Side-chain swaps in a nanobody designed against DksA

The target is the RNA polymerase-binding transcription factor DksA from Oxalobacteraceae.

Target sequence: MAQQTAAIQEHDRTPVPALNEMQIVSMAESNYMDEAQKQFFRARLVAIEEMLQARSREAAAEIAVSAAGADPIDRASAEEEHQLALAARARDSDQLLEVRAALNRIDTDDFGWCAETGEMIGVGRLLICPTTTLCVEAQQRRESMTTRYRI

Starting nanobody, numbered sequentially along the chain: EVQLLESGGGLVQPGGSLRLSCAASGRSLSKLDMGWFRQAPGKGREFVATISRDGSYTYYGDSVKGRFTISRDNSKNTAYLQMNSLRAEDTAVYYCAANLYFSLNYFREEKYDYWGQGTQVTVSS

In silico complex, binder last:
């Protein structure tokens, strides 16, 4: 019985929520962030988390090996690969934190609500970017602030 | 540096199929996260699909979901977009795009470092 619970979250070749995206988009607002919708977004976020974790392990292994170059030319190539691996690990780590924060918001019933306005973010917006915390209005306000001139 | 070249575009009837190719050079495809975008006349670039470098994550734009499939073949250093059940509204210039690093905002064109020059797909109504 415990294995069947874990198997419910098991992923086949495609992430498959109990409902597809078309069904999720067509649900009434009264269903906003119900269990079906949370399960759908959780599955999406878990898939991203697993991919980022795998890349982080690959980057860590490459960092551990990259100092082994023998001659100056091989060492210069190894150093370039080392710097790329460090950059990849840093980006993946930042994005893992963002994904895990989104998963936590599902667990605390905060997922899908704008952090600044308290309004619904919306299923459509979350389908595109499930880690977003802002509705369109709040996002646009922040972007206009970052485009102010510096003359 | 990384260069991308699309091919496989052309004229097709509604309901038909095409497969677009994106040949990469300058870097192994195994180091690239890939995306496809399209641009109809007078419009901005619209996100079509993305695939992670290990193939473990894919995502599709709403308008193509269920009809298009992104894939990759590392032995040919080429990514593909299989387009089925084509419609008149799929008419556009299709661009492949690539990143050295995965982005959670893969649907935004400004998050991609490398771009092809595009291939025209025309679906005659």
């Amino acid at each position: 019985m415990a294995q069947q619970t874990a198997a419910i979250q098991e992923h086949d070749r495609t992430p498959v929520p109990a409902l597809n995206e078309m069904q999720i988009v067509s649900m009434a607002e009264s269903n906003y962030m119900d269990e079906a919708q949370k399960q759908f977004f959780r599955a999406r976020l878990v898939a991203i988390e697993e991919m980022l974790q795998a890349r982080s392990r690959e980057a860590a292994a490459e960092i551990a090996v990259s100092a082994a170059g023998a001659d100056p030319i091989d060492r210069a190539s190894a150093e370039e690969e080392h710097q790329l691996a460090l950059a990849a690990r840093a980006r993946d780590s930042d994005q893992l934190l963002e994904v895990r924060a989104a998963l936590n918001r599902i667990d605390t019933d905060d997922f899908g609500w704008c952090a600044e306005t308290g309004e619904m973010i919306g299923v459509g917006r979350l389908l595109i970017c499930p880690t977003t915390t802002l509705c369109v209005e709040a996002q646009q306000r922040r972007e206009s602030m970052t485009t102010r001139y510096r003359i | 540096e990384v260069q991308l070249l699309e091919s496989g575009g052309g004229l097709v009837q509604p309901g038909g199929s095409l497969r677009l190719s994106c040949a990469a050079s300058g870097r192994s495809l195994s180091k690239l996260d890939m995306g496809w975008f399209r641009q109809a006349p007078g419009k901005g670039r619209e996100f079509v699909a993305t695939i992670s470098r290990d193939g473990s994550y894919t995502y599709y734009g709403d308008s193509v979901k269920g009809r298009f499939t992104i894939s990759r073949d590392n032995s040919k250093n080429t990514a593909y977009l299989q387009m089925n059940s084509l419609r008149a509204e799929d008419t556009a210039v299709y661009y492949c795009a690539a990143n050295l690093y995965f982005s959670l905002n893969y649907f935004r064109e400004e998050k991609y470092d490398y771009w092809g020059q595009g291939t025209q797909v025309t679906v005659s109504s």

All structures and binding effects here are computed predictions, and none comes from an experiment.

1. The first candidate is L104S, in CDR3. The binder's L104 nestles among target residues I48, Q95, E98 and V99, and its backbone hydrogen-bonds to Q95. The swap gives a poorer predicted binder than the starting sequence, with no reliable docking position. Serine can offer the same backbone bond, so the loss probably comes from removing leucine's nonpolar bulk.

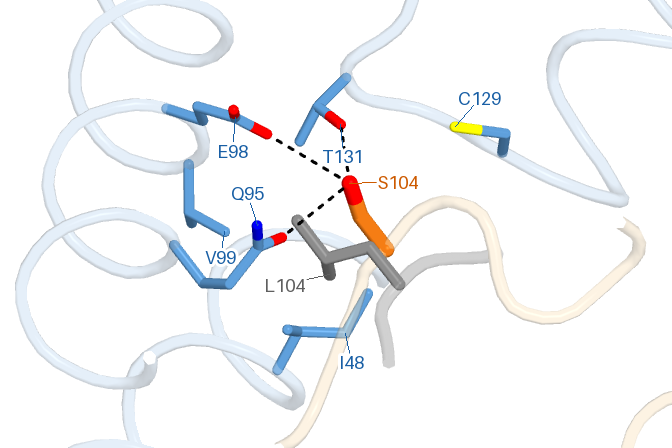
L104S beside target I48, Q95, E98 and V99, with the old side chain gray, the new one orange and target residues blue. Dashes in these pictures mark polar contacts in a single prediction; the text goes by what most predictions agree on, which may be fewer bonds.

2. S56R changes a CDR2 serine that only grazes the target's M51. This candidate is a poorer predicted binder, and its placement is uncertain. So light a contact explains little, though a long, positive side chain may be unwelcome beside a helix that carries both the nonpolar M51 and the positive R55.

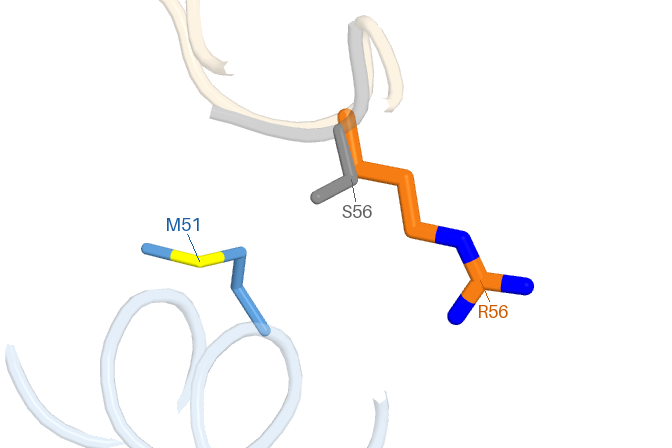
S56R laid onto the earlier design's pose, near target M51.

3. In CDR3, the binder's S103 just brushes target Q95, and S103K replaces it with lysine. The result is a poorer predicted binder that finds no convincing pose. Position 103 lies between the binder's well-engaged F102 and L104, so a longer, charged residue might disturb how they settle.

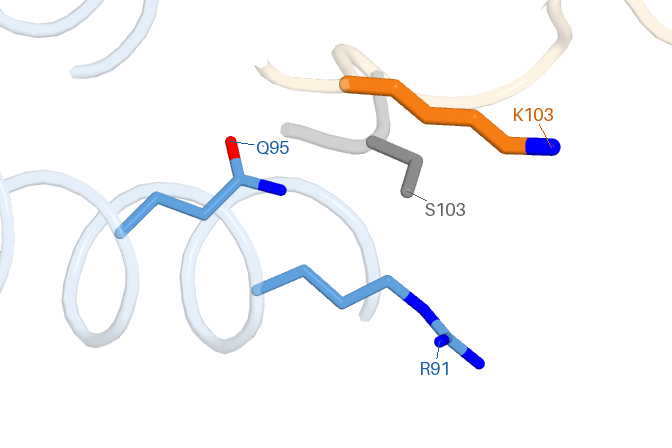
S103K with target R91 and Q95.

4. Y59K replaces a CDR2 tyrosine that hydrogen-bonds to target E21 and rests against E21 and R44. The candidate is a poorer predicted binder than the parent sequence, which is still the starting design, and it docks unreliably. Lysine could in principle pair with E21, but it gives up the ring's flat surface and may be repelled by R44.

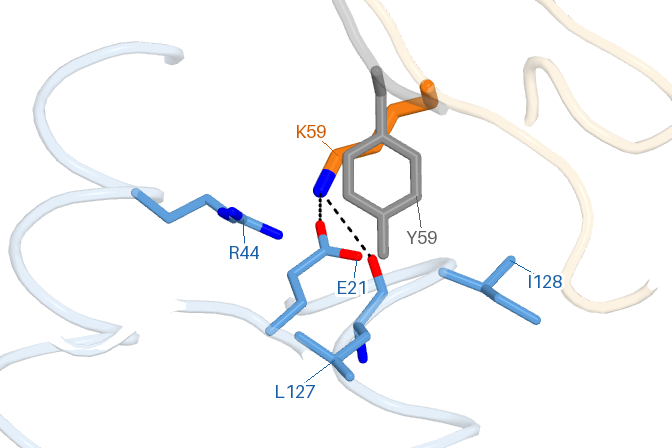
Y59K with target E21, R44, L127 and I128.

5. S28T/M34I makes two swaps in CDR1, where neither original residue keeps steady contact with the target. Together they make a better predicted binder, which becomes the parent sequence. The new residues also stay off the target, although the binder's F102 now leans on target R55. Both are beta-branched and might steady the loop or its supporting strand, but the contacts don't establish that, and neither swap can be credited separately.

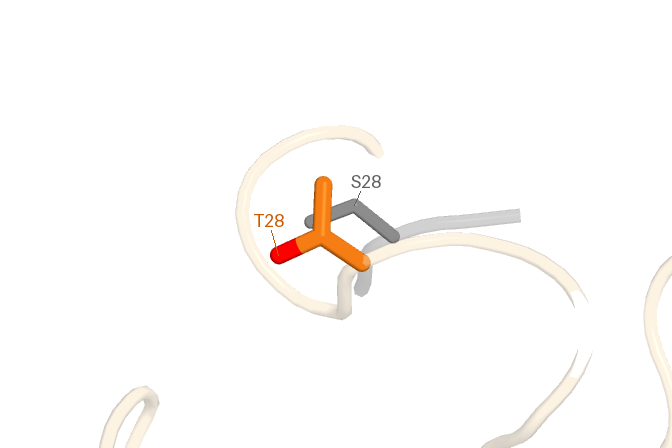
S28T, with no target residue close enough to draw.

6. Y106H changes a CDR3 tyrosine that hydrogen-bonds to target R44. This candidate is a better predicted binder, and the swap is carried forward. H106 only skims target I128, but its neighbors rearrange. The binder's Y59 trades its packing against target E21 and R44 for L127 and I128, while keeping its hydrogen bond to E21. Binder K65 stops packing against E21, and the F102 backbone gains a hydrogen bond to target D92. The smaller ring plausibly allows a fit worth more than the lost bond.

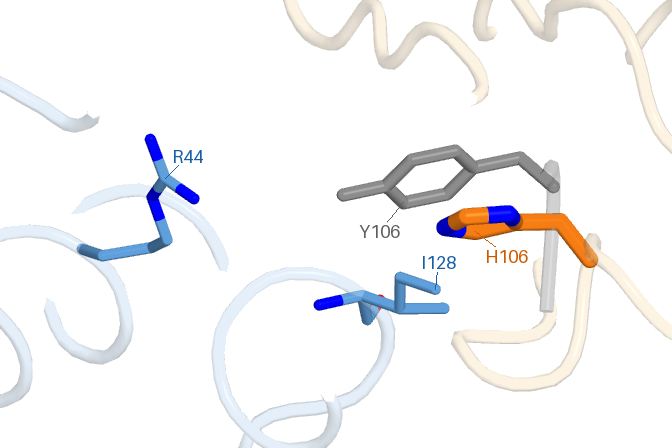
Y106H with target R44 and I128.

7. Y59F/F102N alters two aromatic binder residues. Y59 lies against target L127 and I128 and hydrogen-bonds to E21 and the L127 backbone. F102 sits against target M51, L52 and Q95, with its backbone bonded to D92. The pair yields a much poorer predicted binder with no dependable pose. One swap removes a hydroxyl and the other puts a small amide on a largely nonpolar patch, so either could be responsible.

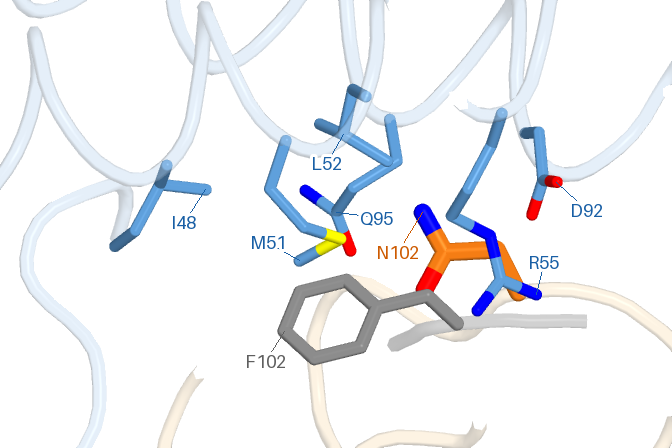
F102N laid onto the earlier design's pose, among target I48, M51, L52, R55, D92 and Q95.

8. The binder's Y101, in CDR3, lies along target A88 and R91 and hydrogen-bonds to that arginine. With Y101I, the candidate is a far poorer predicted binder and cannot be placed with confidence. Isoleucine is hydrophobic, but it has neither a flat ring to lay against arginine nor a hydroxyl, which suggests that hydrophobicity alone is not enough here.

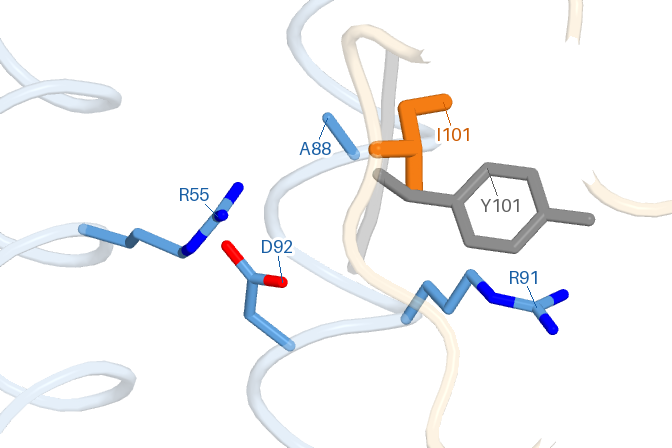
Y101I with target R55, A88, R91 and D92.

9. Y101V/L104S shrinks two CDR3 side chains. Y101 contacts target A88 and R91, while L104 now touches I48, Q95, P130 and T131 and retains its backbone bond to Q95. A much poorer predicted binder results, without a settled pose. L104S was already unfavorable in the starting design, so this candidate cannot tell us what the valine does by itself.

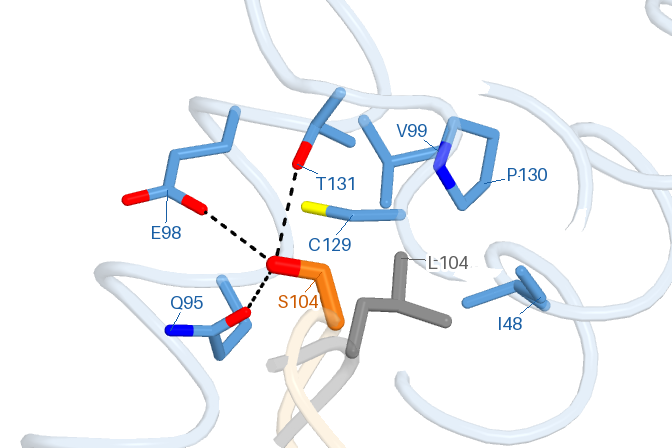
L104S near target I48, Q95, V99, P130 and T131.

10. Y101K puts lysine in place of the tyrosine that rests on target A88 and bonds to R91. This is a far poorer predicted binder than the parent sequence, and no trustworthy pose emerges. As with isoleucine, the ring and hydroxyl are gone, and a positive charge beside R91 may add a further penalty.

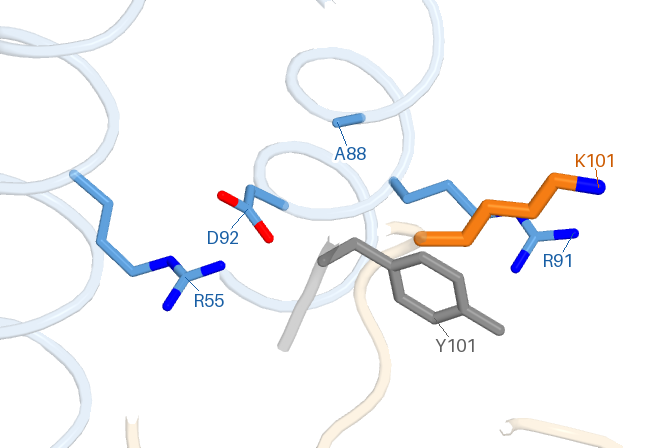
Y101K laid onto the earlier design's pose, with target R55, A88, R91 and D92.

11. Y101V is now tested alone, against the same tyrosine contacts with target A88 and R91. It gives a much poorer predicted binder, again without reliable docking, so the valine needs no help from L104S to cause a large drop. Isoleucine, lysine and valine all fall short, pointing to tyrosine's ring, its hydrogen bond or both as the feature that matters.

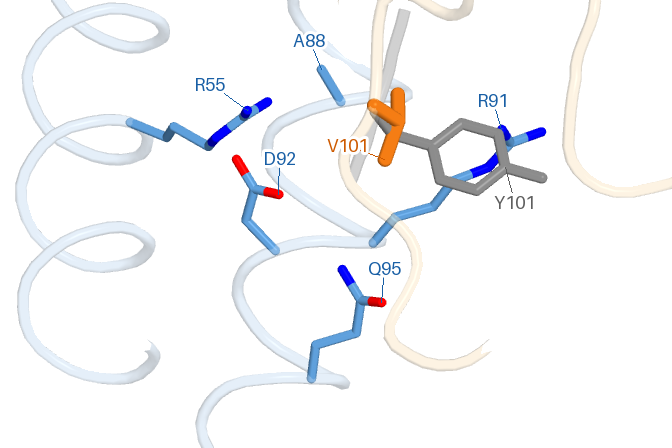
Y101V with target R55, A88, R91, D92 and Q95.

12. F102A/S103Y moves an aromatic ring one place along CDR3. The original F102 covers target M51, L52 and Q95, whereas S103 hardly reaches Q95. The candidate is a far poorer predicted binder, and its position on the target is unresolved. Alanine probably leaves the nonpolar patch uncovered, and tyrosine may crowd the loop, but the two effects cannot be separated.

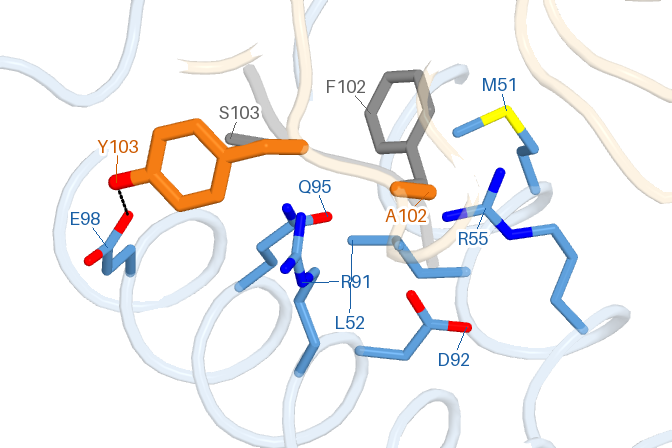
F102A/S103Y among target M51, L52, R55, R91, D92, Q95 and E98.

13. D33S changes the CDR1 aspartate that forms a salt bridge with target R55. This single swap makes a much poorer predicted binder, with no credible pose. Serine is shorter and uncharged, so it cannot replace the bridge. The aspartate may matter all the more because it offsets the binder's own R53, which sits close to the same target arginine.

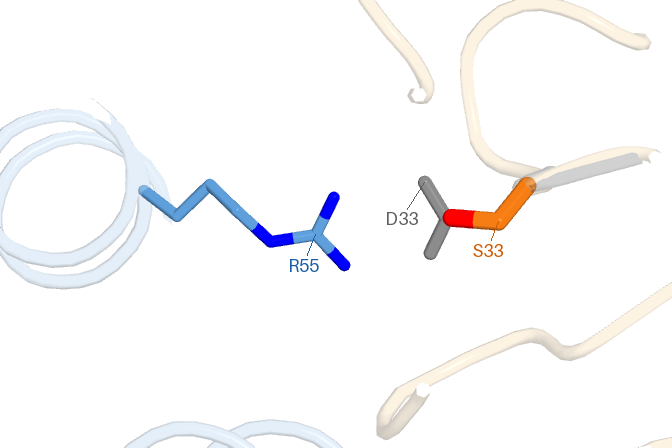
D33S laid onto the earlier design's pose, beside target R55.

14. L29F enlarges a CDR1 residue that has no lasting contact with the target. The candidate is a better predicted binder and takes over as the parent sequence. F29 stays off the target too. Elsewhere, the binder's L100 backbone gains a hydrogen bond to target R55, Y59 loses its bond to target E21, and binder E1 comes near the like-charged target E80. Phenylalanine may pack better within the nanobody and reposition the loops, though these mixed changes leave the cause unclear.

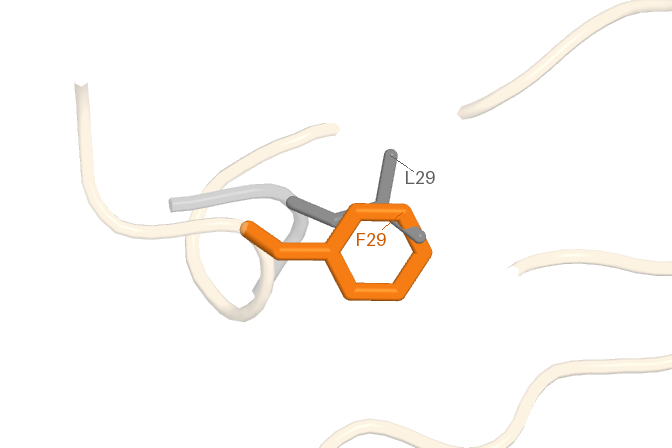
L29F, with no target residue near enough to be shown.

15. Y57L replaces a CDR2 tyrosine that rests on target I48. Against the new parent sequence, it is a poorer predicted binder. Leucine touches target A47, I48 and M51, and the binder's F102 backbone gains a bond to Q95. However, the binder loses both the K65 salt bridge to target E21 and the L100 backbone bond to R55. More local contact apparently does not make up for a shifted fit elsewhere.

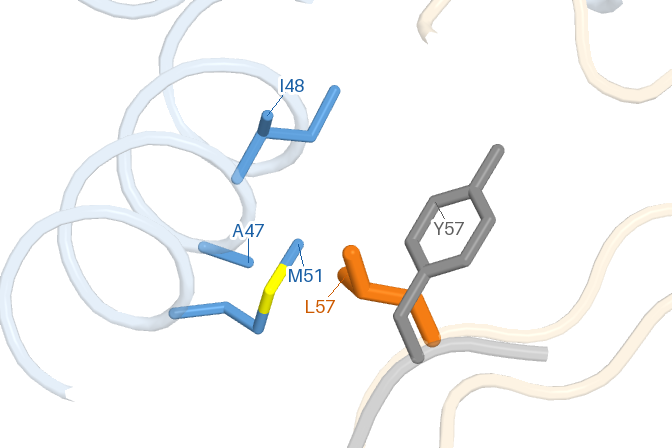
Y57L with target A47, I48 and M51.

16. Y57E puts an acid in place of that same tyrosine on target I48. This candidate is a far poorer predicted binder. E57 touches target A47 and M51 but leaves I48. Binder F102 gains contacts with target R55 and Q95 while losing L52, and the L100 bond to R55 disappears again. Both swaps at 57 suggest that the ring helps set the pose, and a charge on this nonpolar surface likely explains the larger drop.

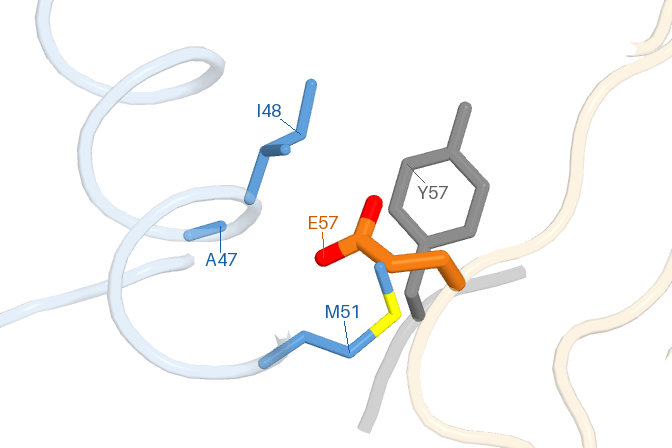
Y57E with target A47, I48 and M51.

17. S56Y/L104R enlarges residues in CDR2 and CDR3. S56 lightly touches target M51, while L104 sits against Q95, P130 and T131 and bonds to Q95 through its backbone. The combination is a much poorer predicted binder with no well-defined pose. Arginine may suit the leucine's site badly, or tyrosine may be too big at 56. Both positions resisted earlier swaps, and neither can be singled out here.

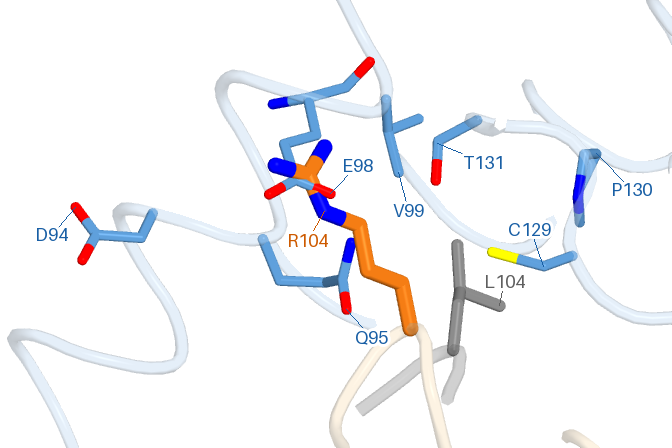
L104R laid onto the earlier design's pose, near target Q95, E98, V99, P130 and T131.

The best design overall is candidate 14, which carries S28T/L29F/M34I/Y106H. It is a far better predicted binder than the starting nanobody, although confidence in its modelled interface is only moderate.

Final sequence: EVQLLESGGGLVQPGGSLRLSCAASGRTFSKLDIGWFRQAPGKGREFVATISRDGSYTYYGDSVKGRFTISRDNSKNTAYLQMNSLRAEDTAVYYCAANLYFSLNHFREEKYDYWGQGTQVTVSS

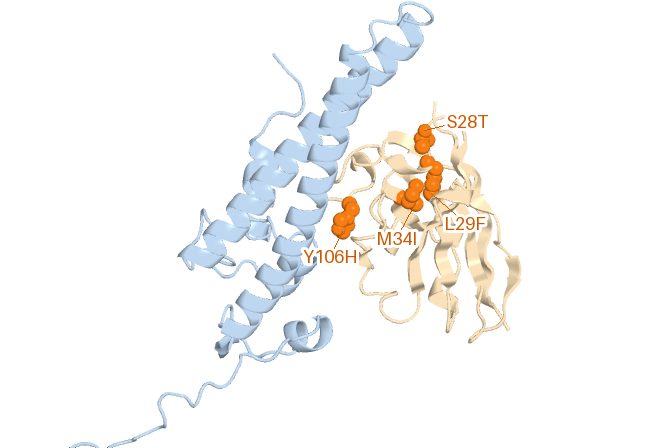
The final complex, with the target pale blue, the binder pale orange and the side chains that differ from the start as orange spheres.

The predictions favor a binder that covers the target's helices with aromatic and nonpolar side chains. Single swaps support tyrosine at binder position 101 against target A88 and R91, tyrosine at 57 on I48, and leucine at 104 between Q95 and the P130/T131 loop. They also support tyrosine at 59, which finally lies on target L127 and I128 and bonds to their backbone. Binder F102 covers target I48, M51 and L52 and looks worth keeping, though it was changed only alongside other swaps.

Among the charged contacts, the best supported is an acid at binder position 33 facing target R55. The final model also pairs binder K31, R53, K65 and R108 with target E62, E58, E21 and E143, respectively, but those binder residues were never varied.

The predictions argue against shrinking the contact residues at 101 and 104, putting a charge at 57, 59 or 101, or replacing the serines at 56 and 103 with long basic residues. They favor leaving the central contacts intact and adjusting their surroundings, with histidine at the edge position 106 and T28, F29 and I34 in CDR1, away from the target.